The target was a putative DOPA-dioxygenase family protein from Vibrio.

Target sequence: MFHAHVYFALNNVQGAKDFHAQIRRERSDVTAIFPLVERLVGPHKMPMFELHFEDNSKGIIEWLDENRGKMPVLIHPVSHEHLLDHTERAIWLGQELGIFEETLS

Starting minibinder sequence: SSRVVREAASILKSGDKVALDELFEEKFLELLSALGGKSRKQIASILKGEGVSPKAQEIFVRKFEAFTEFYKLYLQ

The predicted pose of the binder on its target:
């Protein structure tokens, strides 16, 4: 089980909406996709939207990298070790923004 | 059953994944009002009563749980 977070600037909400719709249309291996959050929440340093997938057996990580444009993507496994999931176990596509580590225990 | 739950059941029976995602994006608070606090088994039983297959029941329940957690973390 993995989460991905697609980060966008507020001057590129339309680019994020377009990618969100593309993911919904093209990736049947995405198990859930969530609305854009147009503010900073939780550990995230930019506005983002979240999606869920089980594994990379269908090449979703490579597909996200090919289709994200300039939007950074954080991909992490899901466990009880939230800080490790978002740091040592995380994959960044594009710019590595980091996260607000103090929000994770 | 509530109107939003009957709408969800209709979408689940059609197999329209995009319509289901749109329902959750647009009407999650109505779904939460109708189904919040119910167990997985209670929700599955409601959907079974609407003619929803066991596989589609599981798809709905997993998505409902994911959206409930997302809302709790990010949208309230």
């Amino acid at each position: 089980m993995f989460h991905a977070h697609v980060y966008f600037a507020l001057n590129n909400v339309q680019g994020a909406k377009d990618f969100h719709a593309q993911i919904r249309r093209e990736r049947s291996d995405v198990t859930a996709i969530f609305p854009l959050v147009e503010r900073l929440v939780g550990p995230h340093k930019m506005p983002m939207f979240e999606l869920h997938f089980e594994d990379n057996s269908k090449g979703i990580i490579e597909w996200l990298d090919e289709n994200r444009g300039k939007m950074p993507v954080l991909i992490h496994p899901v466990s009880h070790e939230h800080l490790l999931d978002h740091t040592e176990r995380a994959i960044w596509l594009g710019q590595e923004l980091g996260i607000f580590e103090e929000t994770l225990s | 059953s509530s109107r939003v739950v009957r709408e969800a059941a209709s979408i689940l029976k059609s197999g329209d994944k995009v319509a289901l995602d749109e329902l959750f994006e647009e009407k999650f608070l109505e779904l939460l009002s109708a189904l919040g606090g119910k167990s997985r088994k209670q929700i599955a039983s409601i959907l079974k009563g609407e003619g929803v297959s066991p596989k589609a029941q599981e798809i709905f329940v997993r998505k409902f749980e994911a959206f409930t957690e997302f809302y709790k973390l990010y949208l309230q």

All structures and binding changes described here were computed, not measured in the lab.

## Design 1: Y74→K

Binder Y74, on helix 4, packed against target V41, H44 and M48, and made a hydrogen bond to H44 and a backbone hydrogen bond to R39. Replacing it with lysine gave a predicted loss, so the starting sequence remained the working design. The variant could not be placed reliably on the target. A flexible, charged chain probably could not stand in for a ring that both packs and hydrogen-bonds.

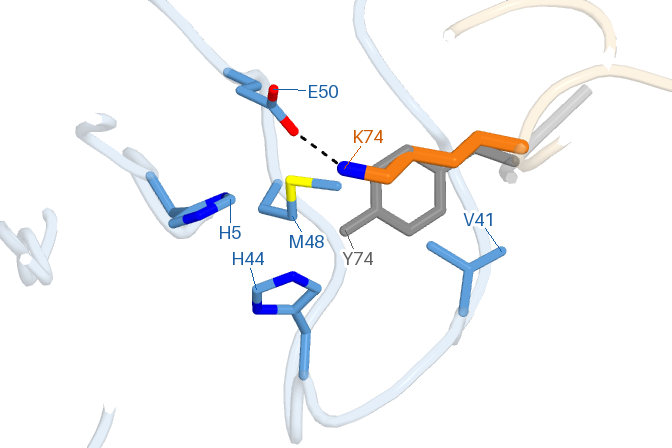
Y74→K near target H5, V41, H44, M48 and E50, with the old side chain gray, the new one orange and target residues blue. Dashes in these pictures mark polar contacts in a single prediction; the text goes by what most predictions agree on, which may be fewer bonds.

## Design 2: F67→W

On helix 4, binder F67 lay against target F34. Tryptophan here was predicted to strengthen binding, and it entered the working design. W67 kept the contact with target F34 and added P35, while binder K17 gained a hydrogen bond to the backbone of target S28. The larger indole ring likely covered more of this nonpolar patch.

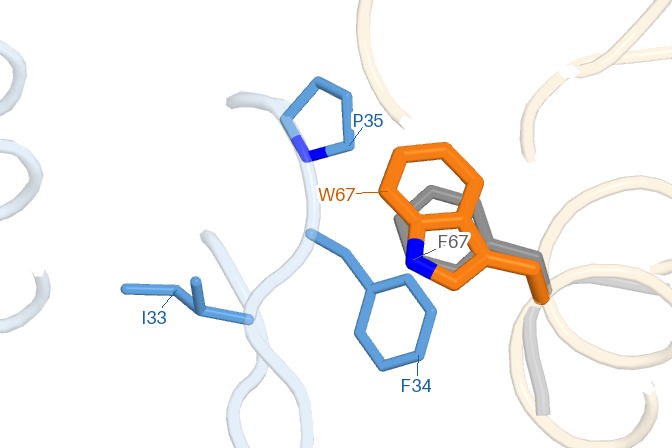
F67→W beside target I33, F34 and P35.

## Design 3: D21→L and A66→S

Binder D21, on helix 2, rested against target R24, and binder A66, on helix 4, grazed target F34 and H52. With leucine and serine in their places, predicted affinity decreased sharply, and neither was kept. No dependable complex emerged. Removing an acid near arginine or adding a hydroxyl near phenylalanine could each have been costly.

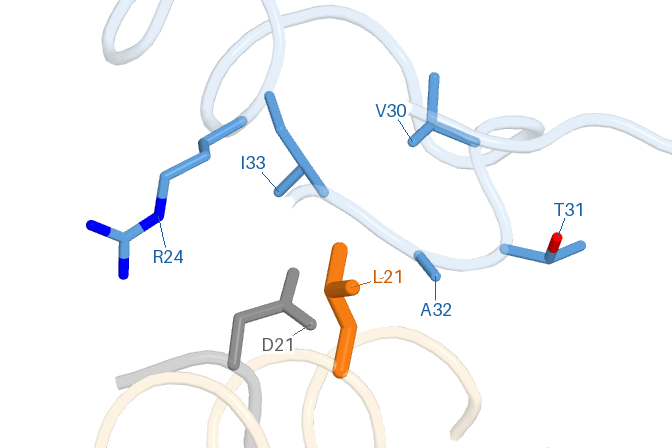
D21→L with target R24, V30, T31, A32 and I33.

## Design 4: K72→N

Binder K72 sat on helix 4 without any lasting target contact. Asparagine left predicted affinity about the same, and the working design kept lysine. N72 made no steady contact either, suggesting that this position lay outside the binding face.

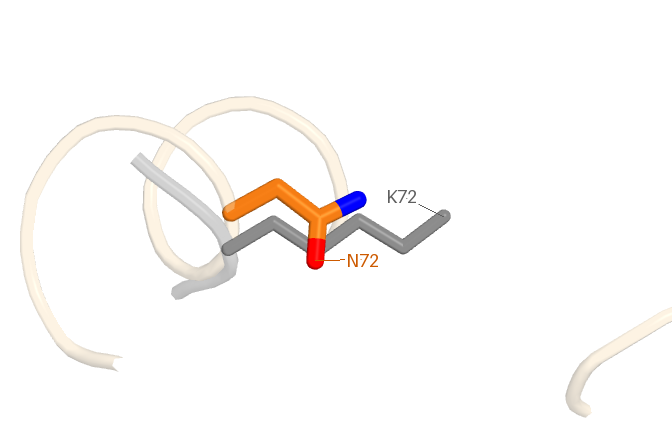
K72→N, with no target residue close enough to draw.

## Design 5: W67→L and L75→I

Two helix 4 residues changed: W67, which covered target F34 and P35, and L75, which brushed target R39. The calculation strongly disfavored the pair, and it was dropped. The binder's placement became uncertain. Trading the broad indole for leucine seems the likelier cause, although neither substitution was tested alone.

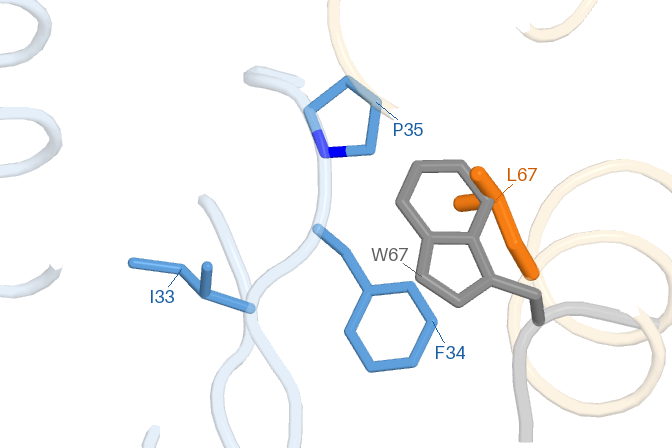
W67→L next to target I33, F34 and P35.

## Design 6: F70→V

Binder F70, on helix 4, packed against target F34, V37 and E50. With valine there, the binder was far less likely to bind, by the model, so phenylalanine stayed. No convincing bound arrangement was found. The short, branched valine probably could not span the surface that the ring had covered.

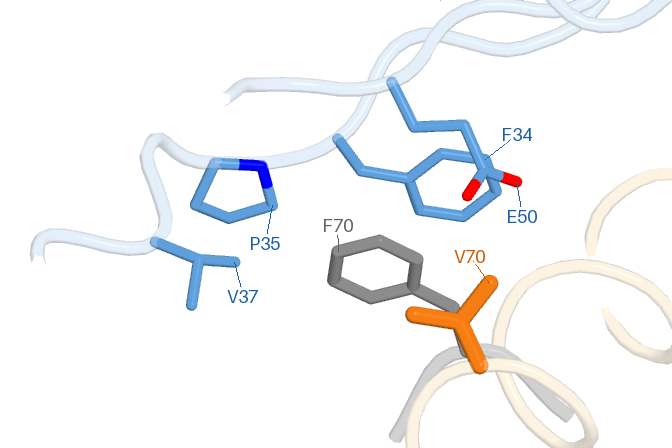
F70→V laid onto the earlier design's pose, with target F34, P35, V37 and E50.

## Design 7: K17→V, D21→A and E22→G

On binder helix 2, K17 hydrogen-bonded to the backbone of target S28, while D21 leaned on target R24 and E22 just reached it. Substituting all three caused a large predicted loss, and none was retained. The model could not settle on a complex. Lost polar contacts may have contributed, as may glycine's tendency to destabilize helices.

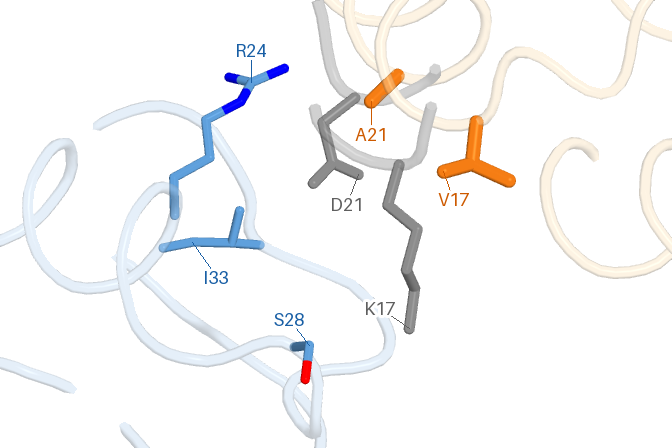
K17→V and D21→A near target R24, S28 and I33.

## Design 8: R6→K

Binder R6, on helix 1, had no consistent contact with the target. The calculation was essentially indifferent to lysine, which was not adopted. K6 also stayed out of the interface, where exchanging one positive side chain for another presumably mattered little.

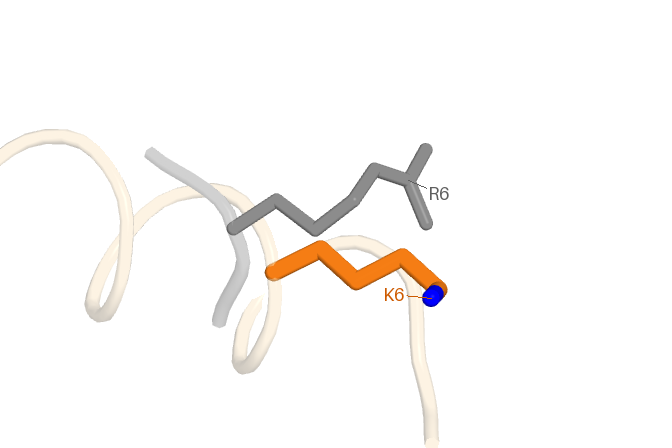
R6→K, with no target residue within drawing distance.

## Design 9: L75→Y

Near the end of helix 4, binder L75 only skimmed target R39. Tyrosine was predicted to weaken binding, so leucine remained. Y75 touched R39 just as lightly, while binder F70 gained contact with target P35 and lost it with target E50. The bulkier ring may have shifted the helix without adding useful packing of its own.

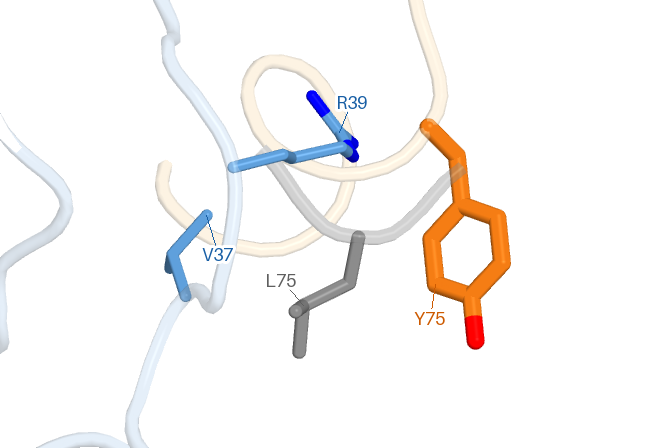
L75→Y beside target V37 and R39.

## Design 10: E25→T

Binder E25, on helix 2, formed a salt bridge with target R24. Predicted affinity decreased with threonine, and the working design kept glutamate. The variant had no well-defined position on the target. Short and uncharged, threonine cannot make that salt bridge, which probably helped anchor helix 2.

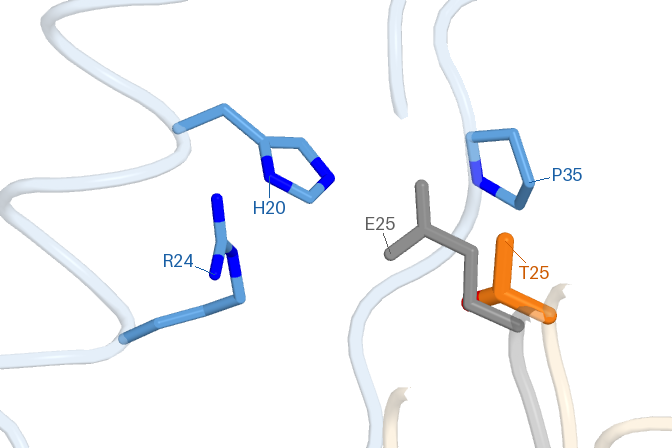
E25→T with target H20, R24 and P35.

## Design 11: A66→L, W67→V and F70→I

All three of these helix 4 residues met target F34. Binder A66 touched it and H52 lightly, W67 also covered target P35, and F70 reached target V37 and E50. The combination was heavily disfavored by the calculation and was discarded. No trustworthy complex was obtained. Every replacement was hydrophobic, which suggests that this patch needed a particular size and shape as well as nonpolar character.

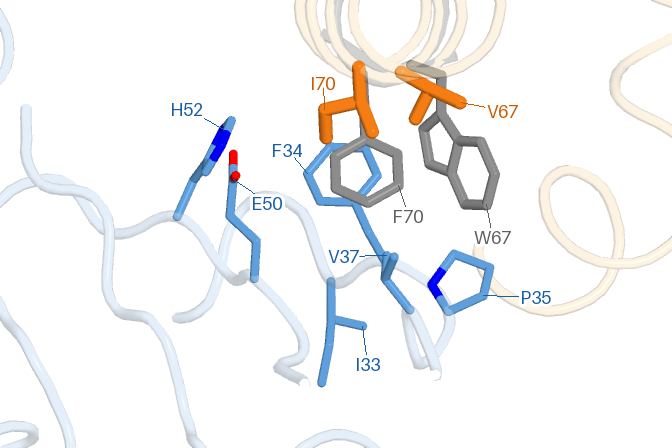
F70→I and W67→V laid onto the earlier pose, with target I33, F34, P35, V37, E50 and H52.

## Design 12: V61→I and K63→M

On binder helix 4, V61 had no steady target contact, and K63 hydrogen-bonded to the backbone of target T31. Together, isoleucine and methionine gave a large predicted gain, and both joined W67 in the working design.

I61 remained off the interface, and M63 only grazed T31. Elsewhere, binder D21 gained a salt bridge with target R24 and binder Y74 gained packing against target H44, while binder K17 lost its bond to target S28. Contacts at the substituted positions do not explain so large an effect. The binder may have settled differently on the target, but neither substitution can be credited alone.

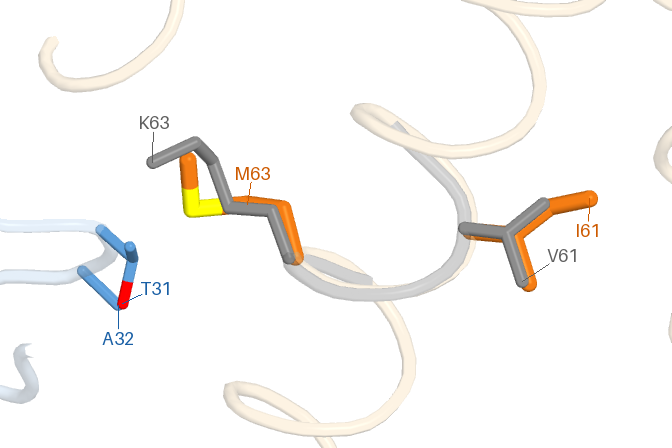
K63→M and V61→I, shown with target T31 and A32.

## Design 13: D21→F and W67→I

Binder D21 now both packed and paired its charge with target R24, and binder W67 still lay over target F34 and P35. Changing the two was predicted to weaken binding greatly, so both stayed as they were. The binding mode was left unresolved, plausibly because helix 2 lost a salt bridge just as helix 4 lost a large ring.

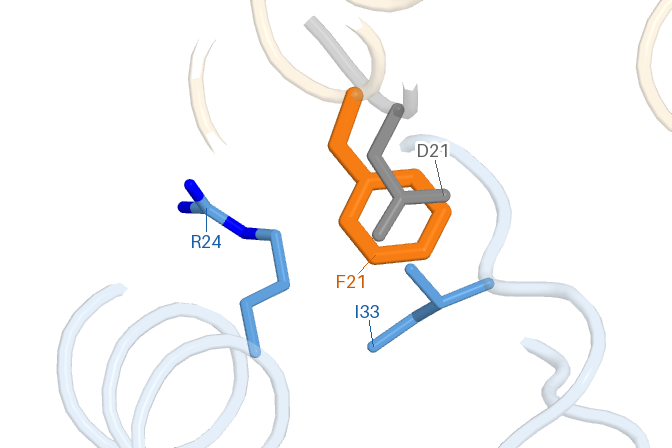
D21→F near target R24 and I33.

## Design 14: E22→R

On helix 2, binder E22 made only marginal contact with target R24. Reversing its charge made the binder less likely to bind, by the model, and glutamate was retained. The new arginine sat close to R24, so repulsion between positive charges is the likely reason. Because charges act at a distance, even a peripheral residue can matter.

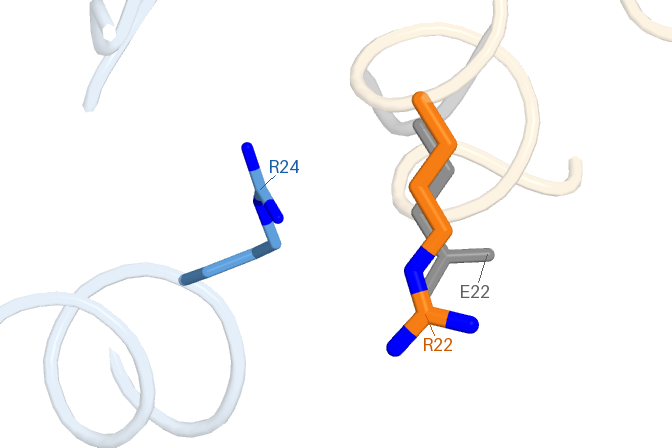
E22→R beside target R24.

## Design 15: D21→R, E25→T and F70→L

Binder D21 and E25 each formed a salt bridge with target R24, while binder F70 sat against target F34, V37 and E50. Predicted affinity fell steeply with the three substitutions, and they were set aside. The binder could not be positioned with confidence. E25→T had already been disfavored alone, and a positive charge near R24 or the missing ring at position 70 probably deepened the loss.

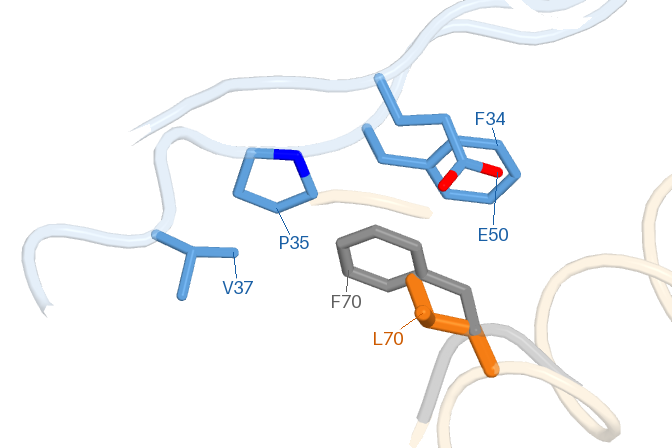
F70→L laid onto the earlier pose, with target F34, P35, V37 and E50.

## Design 16: L31→F, E58→D and L73→K

Binder L31, on helix 2, and E58 and L73, on helix 4, all lacked steady target contacts. Predicted affinity increased when they were substituted together, and this became the working design. F31 and D58 stayed off the interface, K73 lightly touched target H3 and E50, and binder F70 added packing against target P35. Attraction between lysine and E50 may have helped, though changes within the binder could also account for the result.

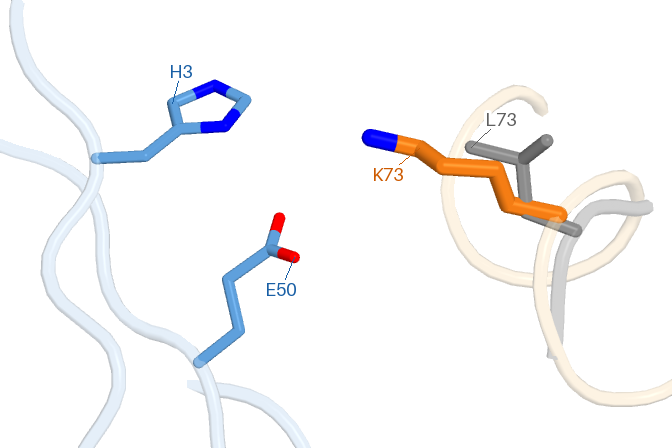
L73→K near target H3 and E50.

## Design 17: K17→Q, A66→M and W67→V

By now binder K17 hydrogen-bonded to the backbone of target V30. Binder A66 skimmed target A32, F34 and H52, and binder W67 rested on target F34 and P35. A large predicted loss followed the three substitutions, and none was carried forward. No reliable complex was found. As in the other designs with an aliphatic residue at position 67, lost ring packing is a reasonable suspect, but methionine may also have crowded position 66.

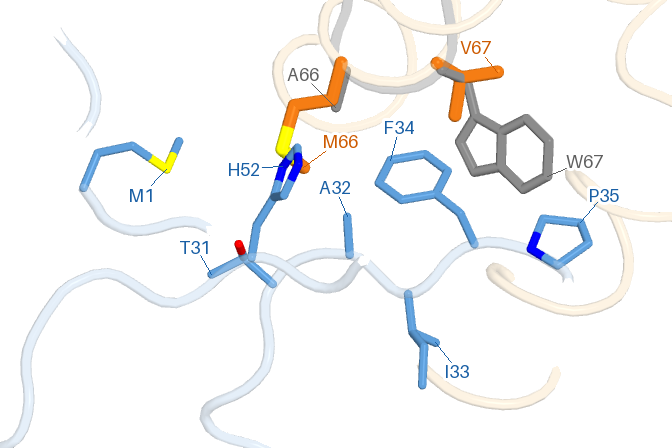
W67→V and A66→M laid onto the earlier pose, with target residues including A32, F34, P35 and H52.

## Design 18: E25→W, F70→A and K73→S

Binder E25 paired with target R24 and packed against P35. Binder F70 contacted target F34, P35, V37 and E50, and binder K73 brushed target H3 and E50. The calculation strongly disfavored this set, leaving the working design unchanged. The variant's position on the target was uncertain. Losing both a salt bridge and the F70 ring is a likely cause, consistent with the single substitutions at positions 25 and 70.

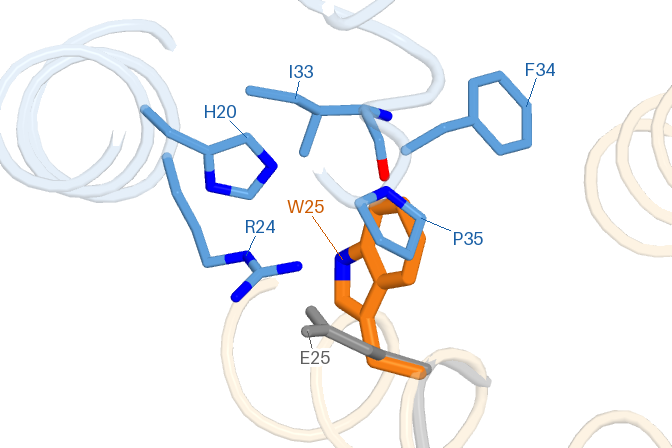
E25→W laid onto the earlier pose, with target H20, R24, I33, F34 and P35.

## The final design and what the target wants

Design 16 was the best overall and was predicted to bind far more strongly than the start. It carried L31→F, E58→D, V61→I, K63→M, F67→W and L73→K.

Final sequence: SSRVVREAASILKSGDKVALDELFEEKFLEFLSALGGKSRKQIASILKGEGVSPKAQDIFIRMFEAWTEFYKKYLQ

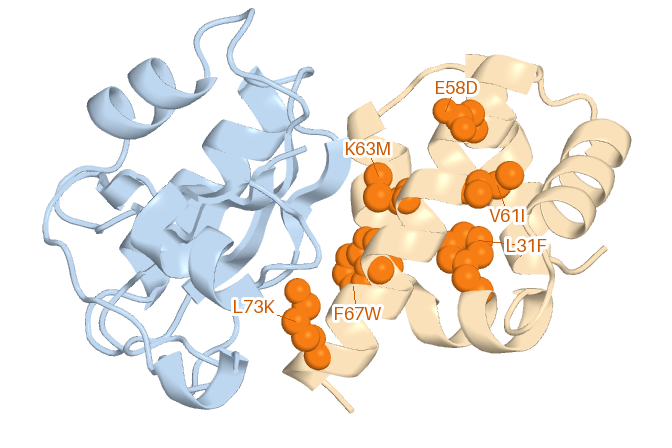
The final complex, with the target pale blue, the binder pale orange and side chains that differ from the start as orange spheres.

The predictions favored a row of aromatic side chains along binder helix 4. W67 covered target F34 and P35 and was preferred to phenylalanine. F70 spanned target F34, P35, V37 and E50. Y74 packed against target V41, H44 and M48 and made hydrogen bonds with R39, H44 and E50.

On helix 2, the predictions favored acidic residues around target R24, with binder D21 and E25 forming salt bridges and E22 preferred to arginine. Binder V18 also packed against R24, and binder K17 bonded to the backbone of target V30. Binder M63, which finally packed against target A32, and binder K73, near target E50, were favored only as parts of combined substitutions.

The calculations argued against valine at binder position 70, lysine at 74, tyrosine at 75, loss of the acid at 25 and positive charge beside target R24. Every design that put an aliphatic residue at 67 or replaced D21 or A66 was also strongly disfavored, although those substitutions were never tested alone.